# Editing a minibinder against a DUF4142 domain-containing protein

The binder covers a mostly helical surface on its target, a DUF4142 domain-containing protein from Phenylobacterium sp. Leucine, valine, isoleucine and methionine side chains form a nonpolar stretch there, with charged residues alongside. All structures and binding effects described here are computed predictions, not experimental findings.

Target sequence: MKKLSIAALLSVLVVTNSAVAQQLQPLPTTREDNYATAQRFANCSAWFGLMEVVATRTGMPETVTLAQGRARGWKVAGLLFMVEGMAPSRATEATATFDNLVEVRLMELKARYEQDAAFITESLPMEFARECEPLVPMQEKLIELMRRGPTEPQE

Starting binder, 71 residues: MDDEEVDEAFRRIKERHGFDDELIDKARAFFRSVRLDDLDLIEEIMLFIVEEGVSADVAFEIFRRRLKRRR

Computed backbone of the complex, before any changes:
């Protein structure tokens, strides 16, 4: 029975709640940039999909729940970009396309984990930080907007 | 989709997740207003609303604005 580093898994889950990322990336303005941004969000959702798999296999139900919630937050925020990123002729395919991007990335991550369990302890925290931490301010701003609403008095 | 098909789809979504009628009504109105046949999008937004405790009106309005900008 292989033991996973709980510290590595928890450090990724905790870091995504912190204000580690200090700069706000500009919002994409073109269809192509919206699609590319959505793909980056899908990759981050897939990382939490992997964390859900690992937490399930190691019997960590609270971590499974947290990973699932994080994956959905990245997916819903990413869908804001995907709906603008789809070609007009493919407008009804935004969710399916996003899900496919998540699934492809998740399969790649699972394959790496299956080939080398040390991937979780040696590579995951740094790769996740490189891919996803630059997006955290944007993701958090989108979620905050949904909590507060778009309307603000201007005085 | 015609009105009967839409109503049946949202009945299935309610049964699958146990959403309350107020959320179902808002989601159905949103779906009809954007005229986009992507029920999976709607279902994902509804799950997010419940899980995060955010306003359904705000979440759907944000998505409505993004969908209109795509035109």
């Amino acid at each position: 029975m292989k033991k996973l580093s709980i510290a590595a898994l928890l450090s990724v889950l905790v870091v995504t709640n912190s204000a580690v990322a200090q700069q706000l990336q500009p919002l994409p303005t073109t269809r192509e940039d919206n699609y590319a941004t959505a793909q980056r969000f899908a990759n981050c959702s897939a990382w939490f999909g992997l964390m859900e798999v690992v937490a399930t296999r190691t019997g960590m139900p609270e971590t499974v729940t947290l990973a699932q919630g994080r994956a959905r937050g990245w997916k819903v925020a990413g869908l804001l970009f995907m709906v603008e990123g789809m070609a007009p002729s493919r407008a009804t395919e935004a969710t399916a396309t996003f899900d496919n991007l998540v699934e492809v990335r998740l399969m790649e991550l699972k394959a790496r984990y299956e080939q080398d369990a040390a991937f979780i302890t040696e590579s995951l925290p740094m790769e996740f930080a490189r891919e996803c931490e630059p997006l955290v301010p944007m993701q958090e701003k989108l979620i905050e907007l949904m909590r507060r609403g778009p309307t603000e008095p201007q005085e | 989709m015609d009105d009967e098909e839409v109503d049946e789809a949202f009945r299935r979504i309610k049964e699958r997740h146990g959403f309350d009628d107020e959320l179902i009504d808002k989601a159905r109105a949103f779906f009809r207003s954007v005229r986009l046949d992507d029920l999976d999008l709607i279902e994902e937004i509804m799950l997010f609303i419940v899980e995060e405790g955010v306003s359904a009106d705000v979440a759907f309005e944000i998505f409505r604005r993004r969908l209109k900008r795509r035109r």

The binder meets this surface mainly through helices 3 and 4 and nearby loops. Each design applies its edits to the running best, which at first is the starting binder.

## Design 1: E52Q and S55D

Should the E52Q, S55D variant bind the target worse than the running best?

Prediction: No, it should bind better. On binder helix 3, E52 forms a salt bridge with target R147, and the neutral Q52 hydrogen-bonds to that arginine instead. In the following loop, S55 grazes target M146, while D55 has no lasting contact. The charge pair with target R147 seems dispensable, but the contacts do not explain the gain or assign it to either edit. Both carry forward.

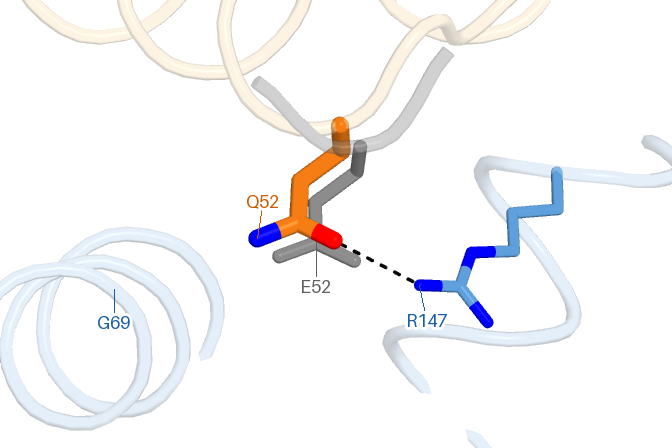
E52Q with target G69 and R147, showing the old side chain in gray, the new one in orange and target residues in blue. Dashes in these pictures mark polar contacts in a single prediction; some don't hold up in repeat predictions, and the text doesn't count them.

## Design 2: F48E, V54W and A59Y

Do F48E, V54W and A59Y sacrifice binding strength?

Prediction: Yes, a great deal of it. F48 on binder helix 3 rests against target R72, V76, I143 and M146. The binder's loop residue V54 lies against target R147, and A59 on helix 4 brushes target M146. The edited binder cannot be placed reliably, so its contacts are unknown. A charge in a largely nonpolar site could be costly, as could crowding from the two large rings. The edits are dropped.

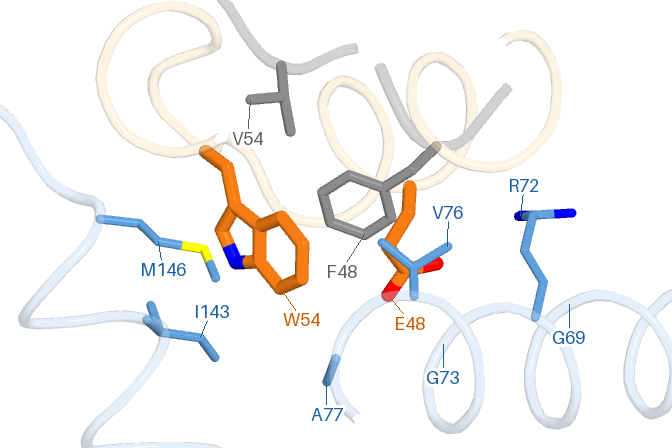
F48E and V54W, with target residues including R72, V76, I143 and M146.

## Design 3: L47D

Is L47D a gain or a loss for binding?

Prediction: Seemingly a large loss. L47 on binder helix 3 lies against target R72. Aspartate might look like a natural partner for arginine, yet no dependable bound arrangement emerges. Leucine may be needed to cover the arginine's hydrocarbon stem, or another acid may be unwelcome between binder E44 and E51. L47 stays.

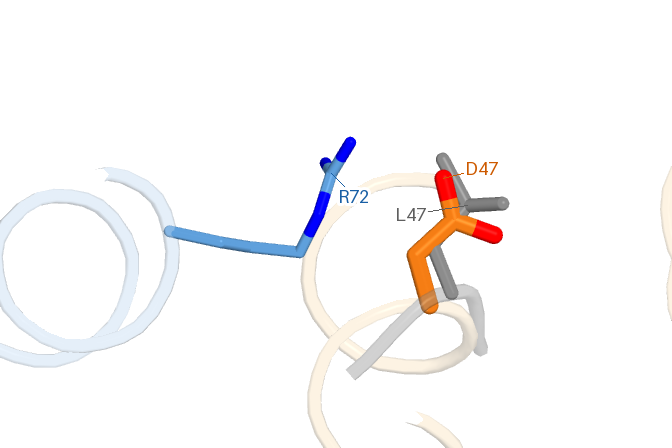
L47D with target R72.

## Design 4: Q52L and R69N

Would Q52L and R69N help or hurt the interaction with the target?

Prediction: Hurt, and badly. On binder helix 3, L52 cannot make glutamine's hydrogen bond to target R147 and only skims that residue. In the binder's tail, N69 still lies against target E84, but a hydrogen bond replaces the salt bridge of R69. Either change in polar pairing could account for the loss. Neither edit is kept.

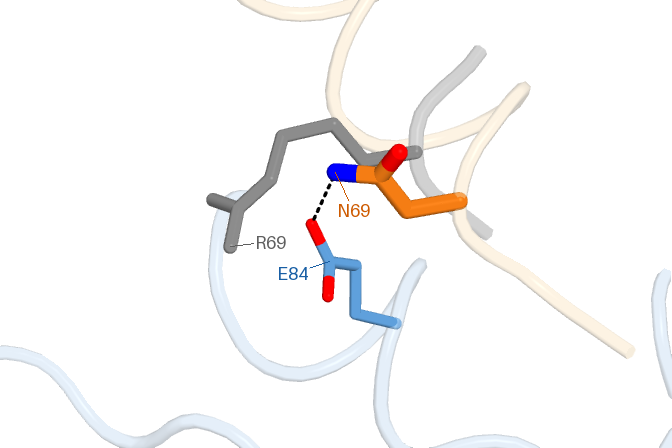
R69N with target E84.

## Design 5: L67Y

Should the L67Y variant bind worse than the running best?

Prediction: Yes, far worse. On binder helix 4, leucine and tyrosine both sit against target V83, and binder D55 even gains a backbone hydrogen bond with target M146. These contacts leave the loss unexplained, though the larger, more polar ring may fit poorly in this setting. The running best is unchanged.

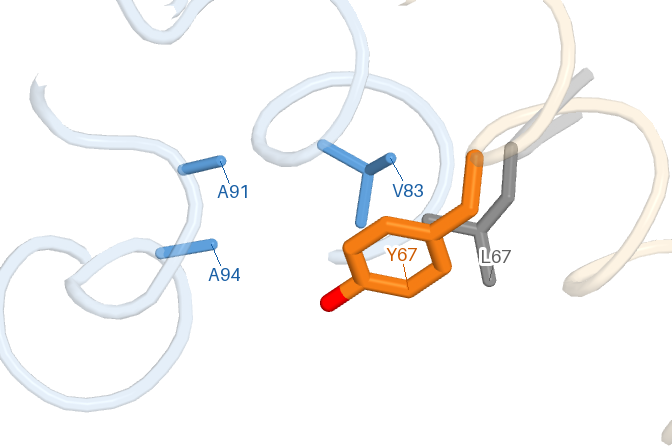
L67Y with target V83, A91 and A94.

## Design 6: R70G

Does R70G sacrifice binding strength?

Prediction: No, strength is about preserved. R70 in the binder's tail hydrogen-bonds to the backbone of target V83, whereas glycine makes only glancing contact with target E84. That bond apparently adds little, perhaps because water can replace it. The edit is not adopted.

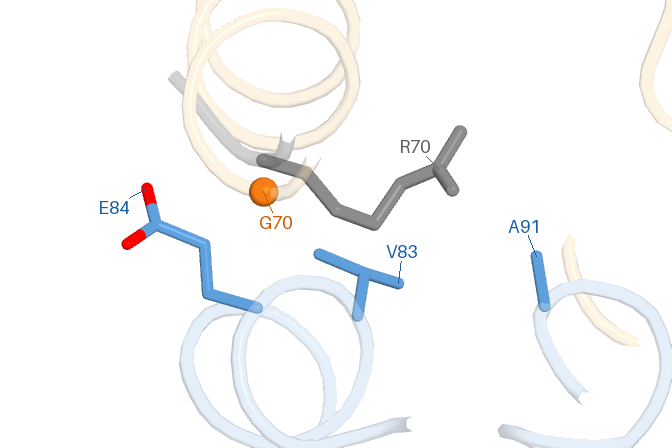
R70G with target V83, E84 and A91.

## Design 7: I62M

Is I62M a gain or a loss for binding?

Prediction: Seemingly a gain. On binder helix 4, methionine meets the same nonpolar target residues as isoleucine: L80, L145 and M146. Elsewhere, binder F48 now reaches target G73, binder A59 settles against target M146, and binder D55 forms a backbone-to-backbone hydrogen bond with that methionine. Binder R66 loses its hydrogen bond to target N34.

Methionine is unbranched and more flexible than isoleucine, which may let the neighboring surfaces fit more closely. This design becomes the running best.

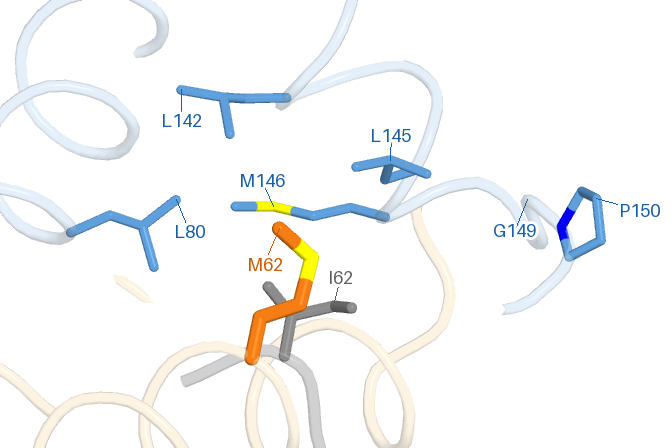
I62M, with target residues including L80, L142, L145 and M146.

## Design 8: L67Y

With M62 in the binder, would L67Y help or hurt the interaction?

Prediction: Hurt. The helix 4 tyrosine again keeps leucine's contact with target V83 and finds no new partner. Binder R70 comes to rest on target A91 but loses a hydrogen bond to the backbone of target E84. The ring may be disturbing the tail for little return. The edit is set aside.

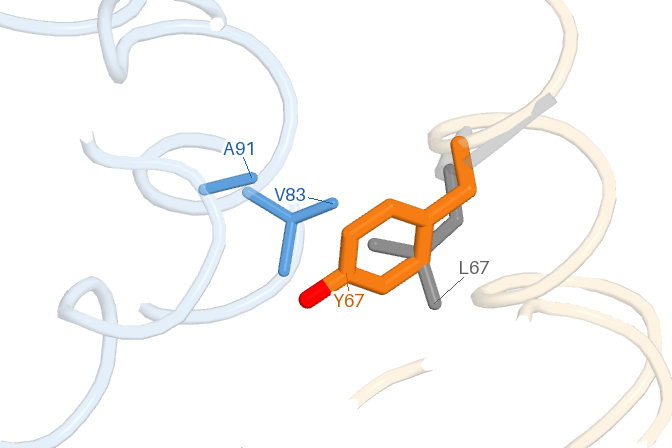
L67Y with target V83 and A91.

## Design 9: D7S, E44D and L67Y

Should the variant with D7S, E44D and L67Y bind worse than the running best?

Prediction: No, it should bind better. Position 7 on binder helix 1 has no stable target contact before or after. On helix 3, the shorter D44 keeps the salt bridges to target R72 and K75 but no longer lies along the lysine. On helix 4, Y67 touches target A91 as well as V83. Binder Q52 gains contact with target I143. Meanwhile binder L36 leaves target A91, and target T95 loses its contact with binder D40 and its backbone hydrogen bond from binder D38.

Since L67Y alone is predicted to weaken binding, its companions evidently matter. The shorter acid might shift the binder enough to accommodate the ring, but neither E44D nor D7S is tested alone. All three edits carry forward.

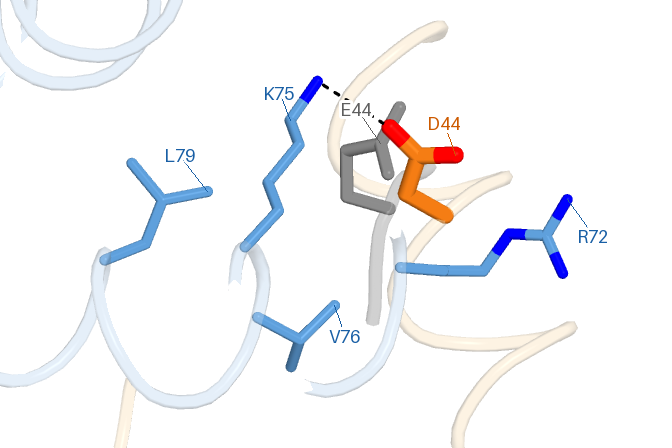
E44D with target R72, K75, V76 and L79.

## Design 10: D3E and V58I

Do D3E and V58I sacrifice binding strength?

Prediction: No, strength stays about level. Neither acid at position 3 of binder helix 1 engages the target. On helix 4, I58 keeps valine's contacts with target M146 and G149 and adds target R148, apparently to little effect. Neither edit is kept.

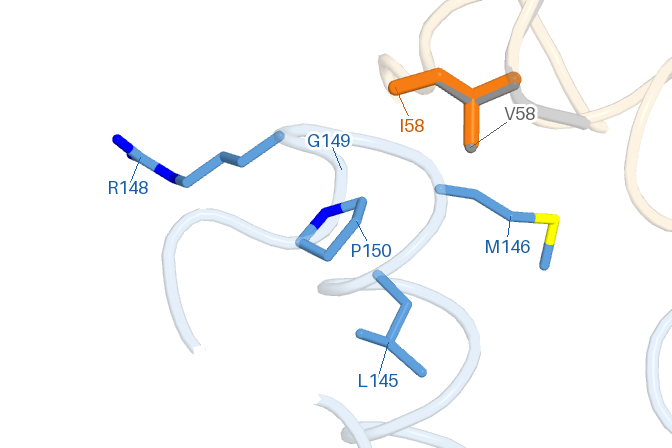
V58I, with target residues including M146, R148 and G149.

## Design 11: V58I

Is V58I on its own a gain or a loss?

Prediction: Seemingly neither; a wash. This helix 4 position stays against target M146 and exchanges target G149 for R148. The site seems to have room for an extra methyl group without rewarding it. The binder keeps V58.

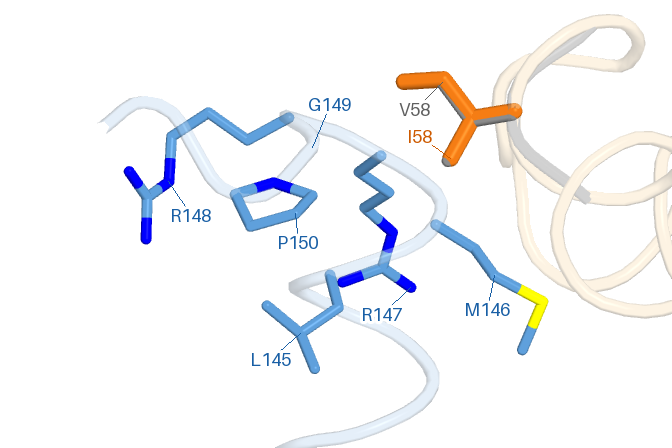
V58I with the target stretch from L145 to P150.

## Design 12: R16K and F31L

Would R16K and F31L help or hurt the interaction?

Prediction: Neither, really. These positions, on binder helices 1 and 2, make no persistent target contact in either form, and the edits preserve positive charge and nonpolar character respectively. Binder F48 gains contact with target R72, while binder R70 meets target V83 and hydrogen-bonds to the backbone of target M86. These additions bring no clear predicted benefit, and the running best stands.

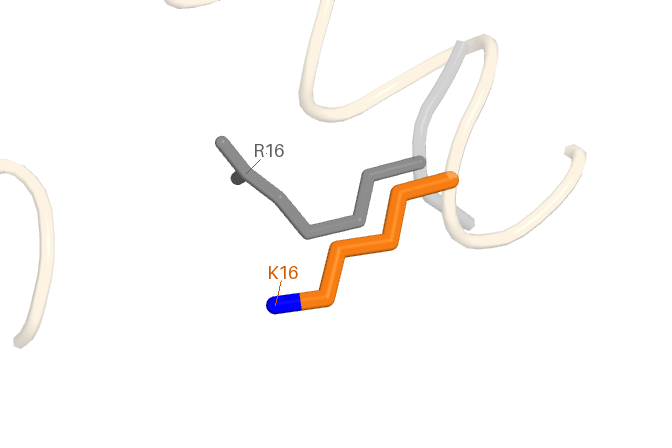
R16K, with no target residue near enough to be drawn.

## Design 13: D3E

Should D3E alone make the binder worse than the running best?

Prediction: No, it should bind about the same. The edit lengthens an acid on binder helix 1 that has no steady partner on the target either way, which probably explains the indifference. D3 stays.

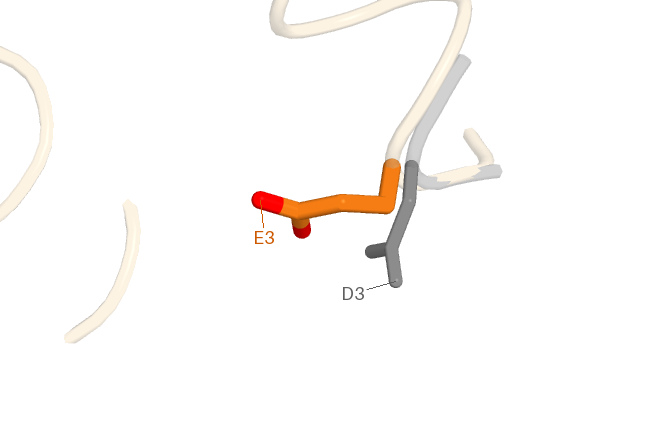
D3E, with no target residue close enough to appear.

## Design 14: Y67F and R69I

Do Y67F and R69I sacrifice binding strength?

Prediction: Yes, strength is sacrificed. On binder helix 4, F67 lacks the hydroxyl but retains the contacts with target V83 and A91. In the tail, binder R69 forms a salt bridge with target E84, lies against target E84 and P88, and hydrogen-bonds to the target backbone at V83, E84 and M86. Isoleucine keeps none of this.

Losing that network is the likelier cause, even though the edit also removes a positive charge near target R31. A role for the hydroxyl cannot be excluded. Both edits are dropped.

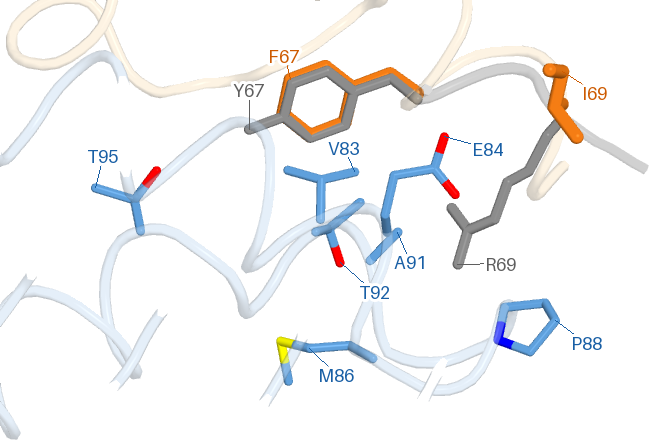
R69I and Y67F, with target residues including V83, E84, M86, P88 and A91.

## Design 15: V58I and F63L

Are V58I and F63L together a gain or a loss?

Prediction: Seemingly a wash. On binder helix 4, I58 adds target R148 to valine's contacts. F63 spans target V76, L79 and L80, while the smaller leucine reaches only L80. Binder L41 and F48 gain packing against target T95 and R72 respectively, and binder D38 loses its hydrogen bond to target T95. The new packing may offset the missing ring. The edits are not adopted.

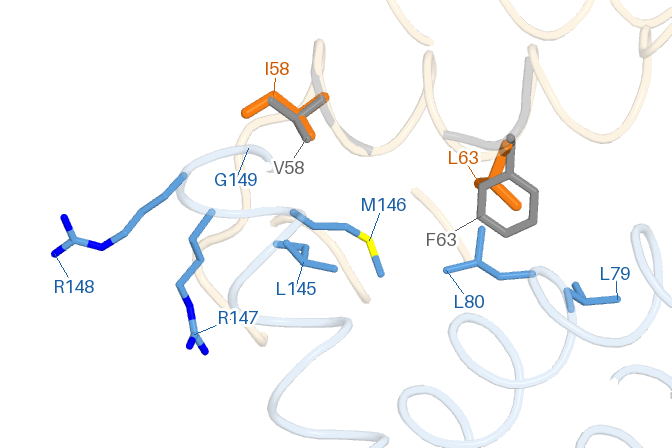
V58I and F63L, with target residues including L79, L80, M146 and R148.

## Design 16: D55K

Would D55K help or hurt the interaction with the target?

Prediction: Neither, really. This binder loop residue keeps its backbone-to-backbone hydrogen bond with target M146. Lysine also leans on target R147 and hydrogen-bonds to the backbone of target R148, while binder A59 loses contact with target M146. A position that works through its backbone may care little about charge reversal. D55 stays.

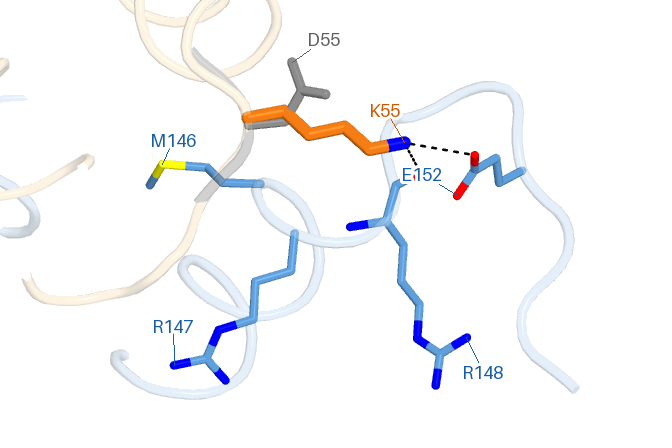
D55K with target M146, R147, R148 and E152.

## The final design: D7S, E44D, E52Q, S55D, I62M and L67Y

Design 9 is the best overall. It is predicted to bind far better than the start, and its interface is modelled with confidence.

Final sequence: MDDEEVSEAFRRIKERHGFDDELIDKARAFFRSVRLDDLDLIEDIMLFIVEQGVDADVAFEMFRRRYKRRR

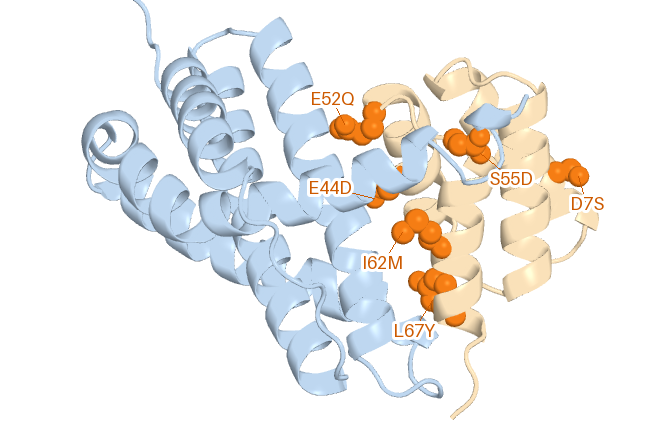
The whole final complex, with the target in pale blue, the binder in pale orange and side chains that differ from the start as orange spheres.

## What this target wants from a binder

The predictions favor a nonpolar center, with binder F48, M62 and F63 covering target V76, L79, L80, I143 and M146. Flexible methionine at binder position 62 is the only edit predicted to help on its own. Valine or isoleucine suits position 58, and leucine is tolerated at 63 alongside I58.

Around that center, they favor binder acids D44 and E51 facing target R72, with D44 also reaching target K75 and nonpolar L47 lying against the arginine. They also favor polar Q52 near target R147, and arginine at binder position 69 to engage target E84 and the nearby backbone. Binder Y67, over target V83 and A91, is favored only as part of the combination with D7S and E44D.

The predictions argue against L47D, against L67Y alone, and against combining an acid at binder position 48 with bulky rings at 54 and 59. Replacing binder R69 also looks risky, although it is never tested alone. The edits tried at binder positions 3, 16, 31 and 70, like D55K, leave predicted binding about where it was.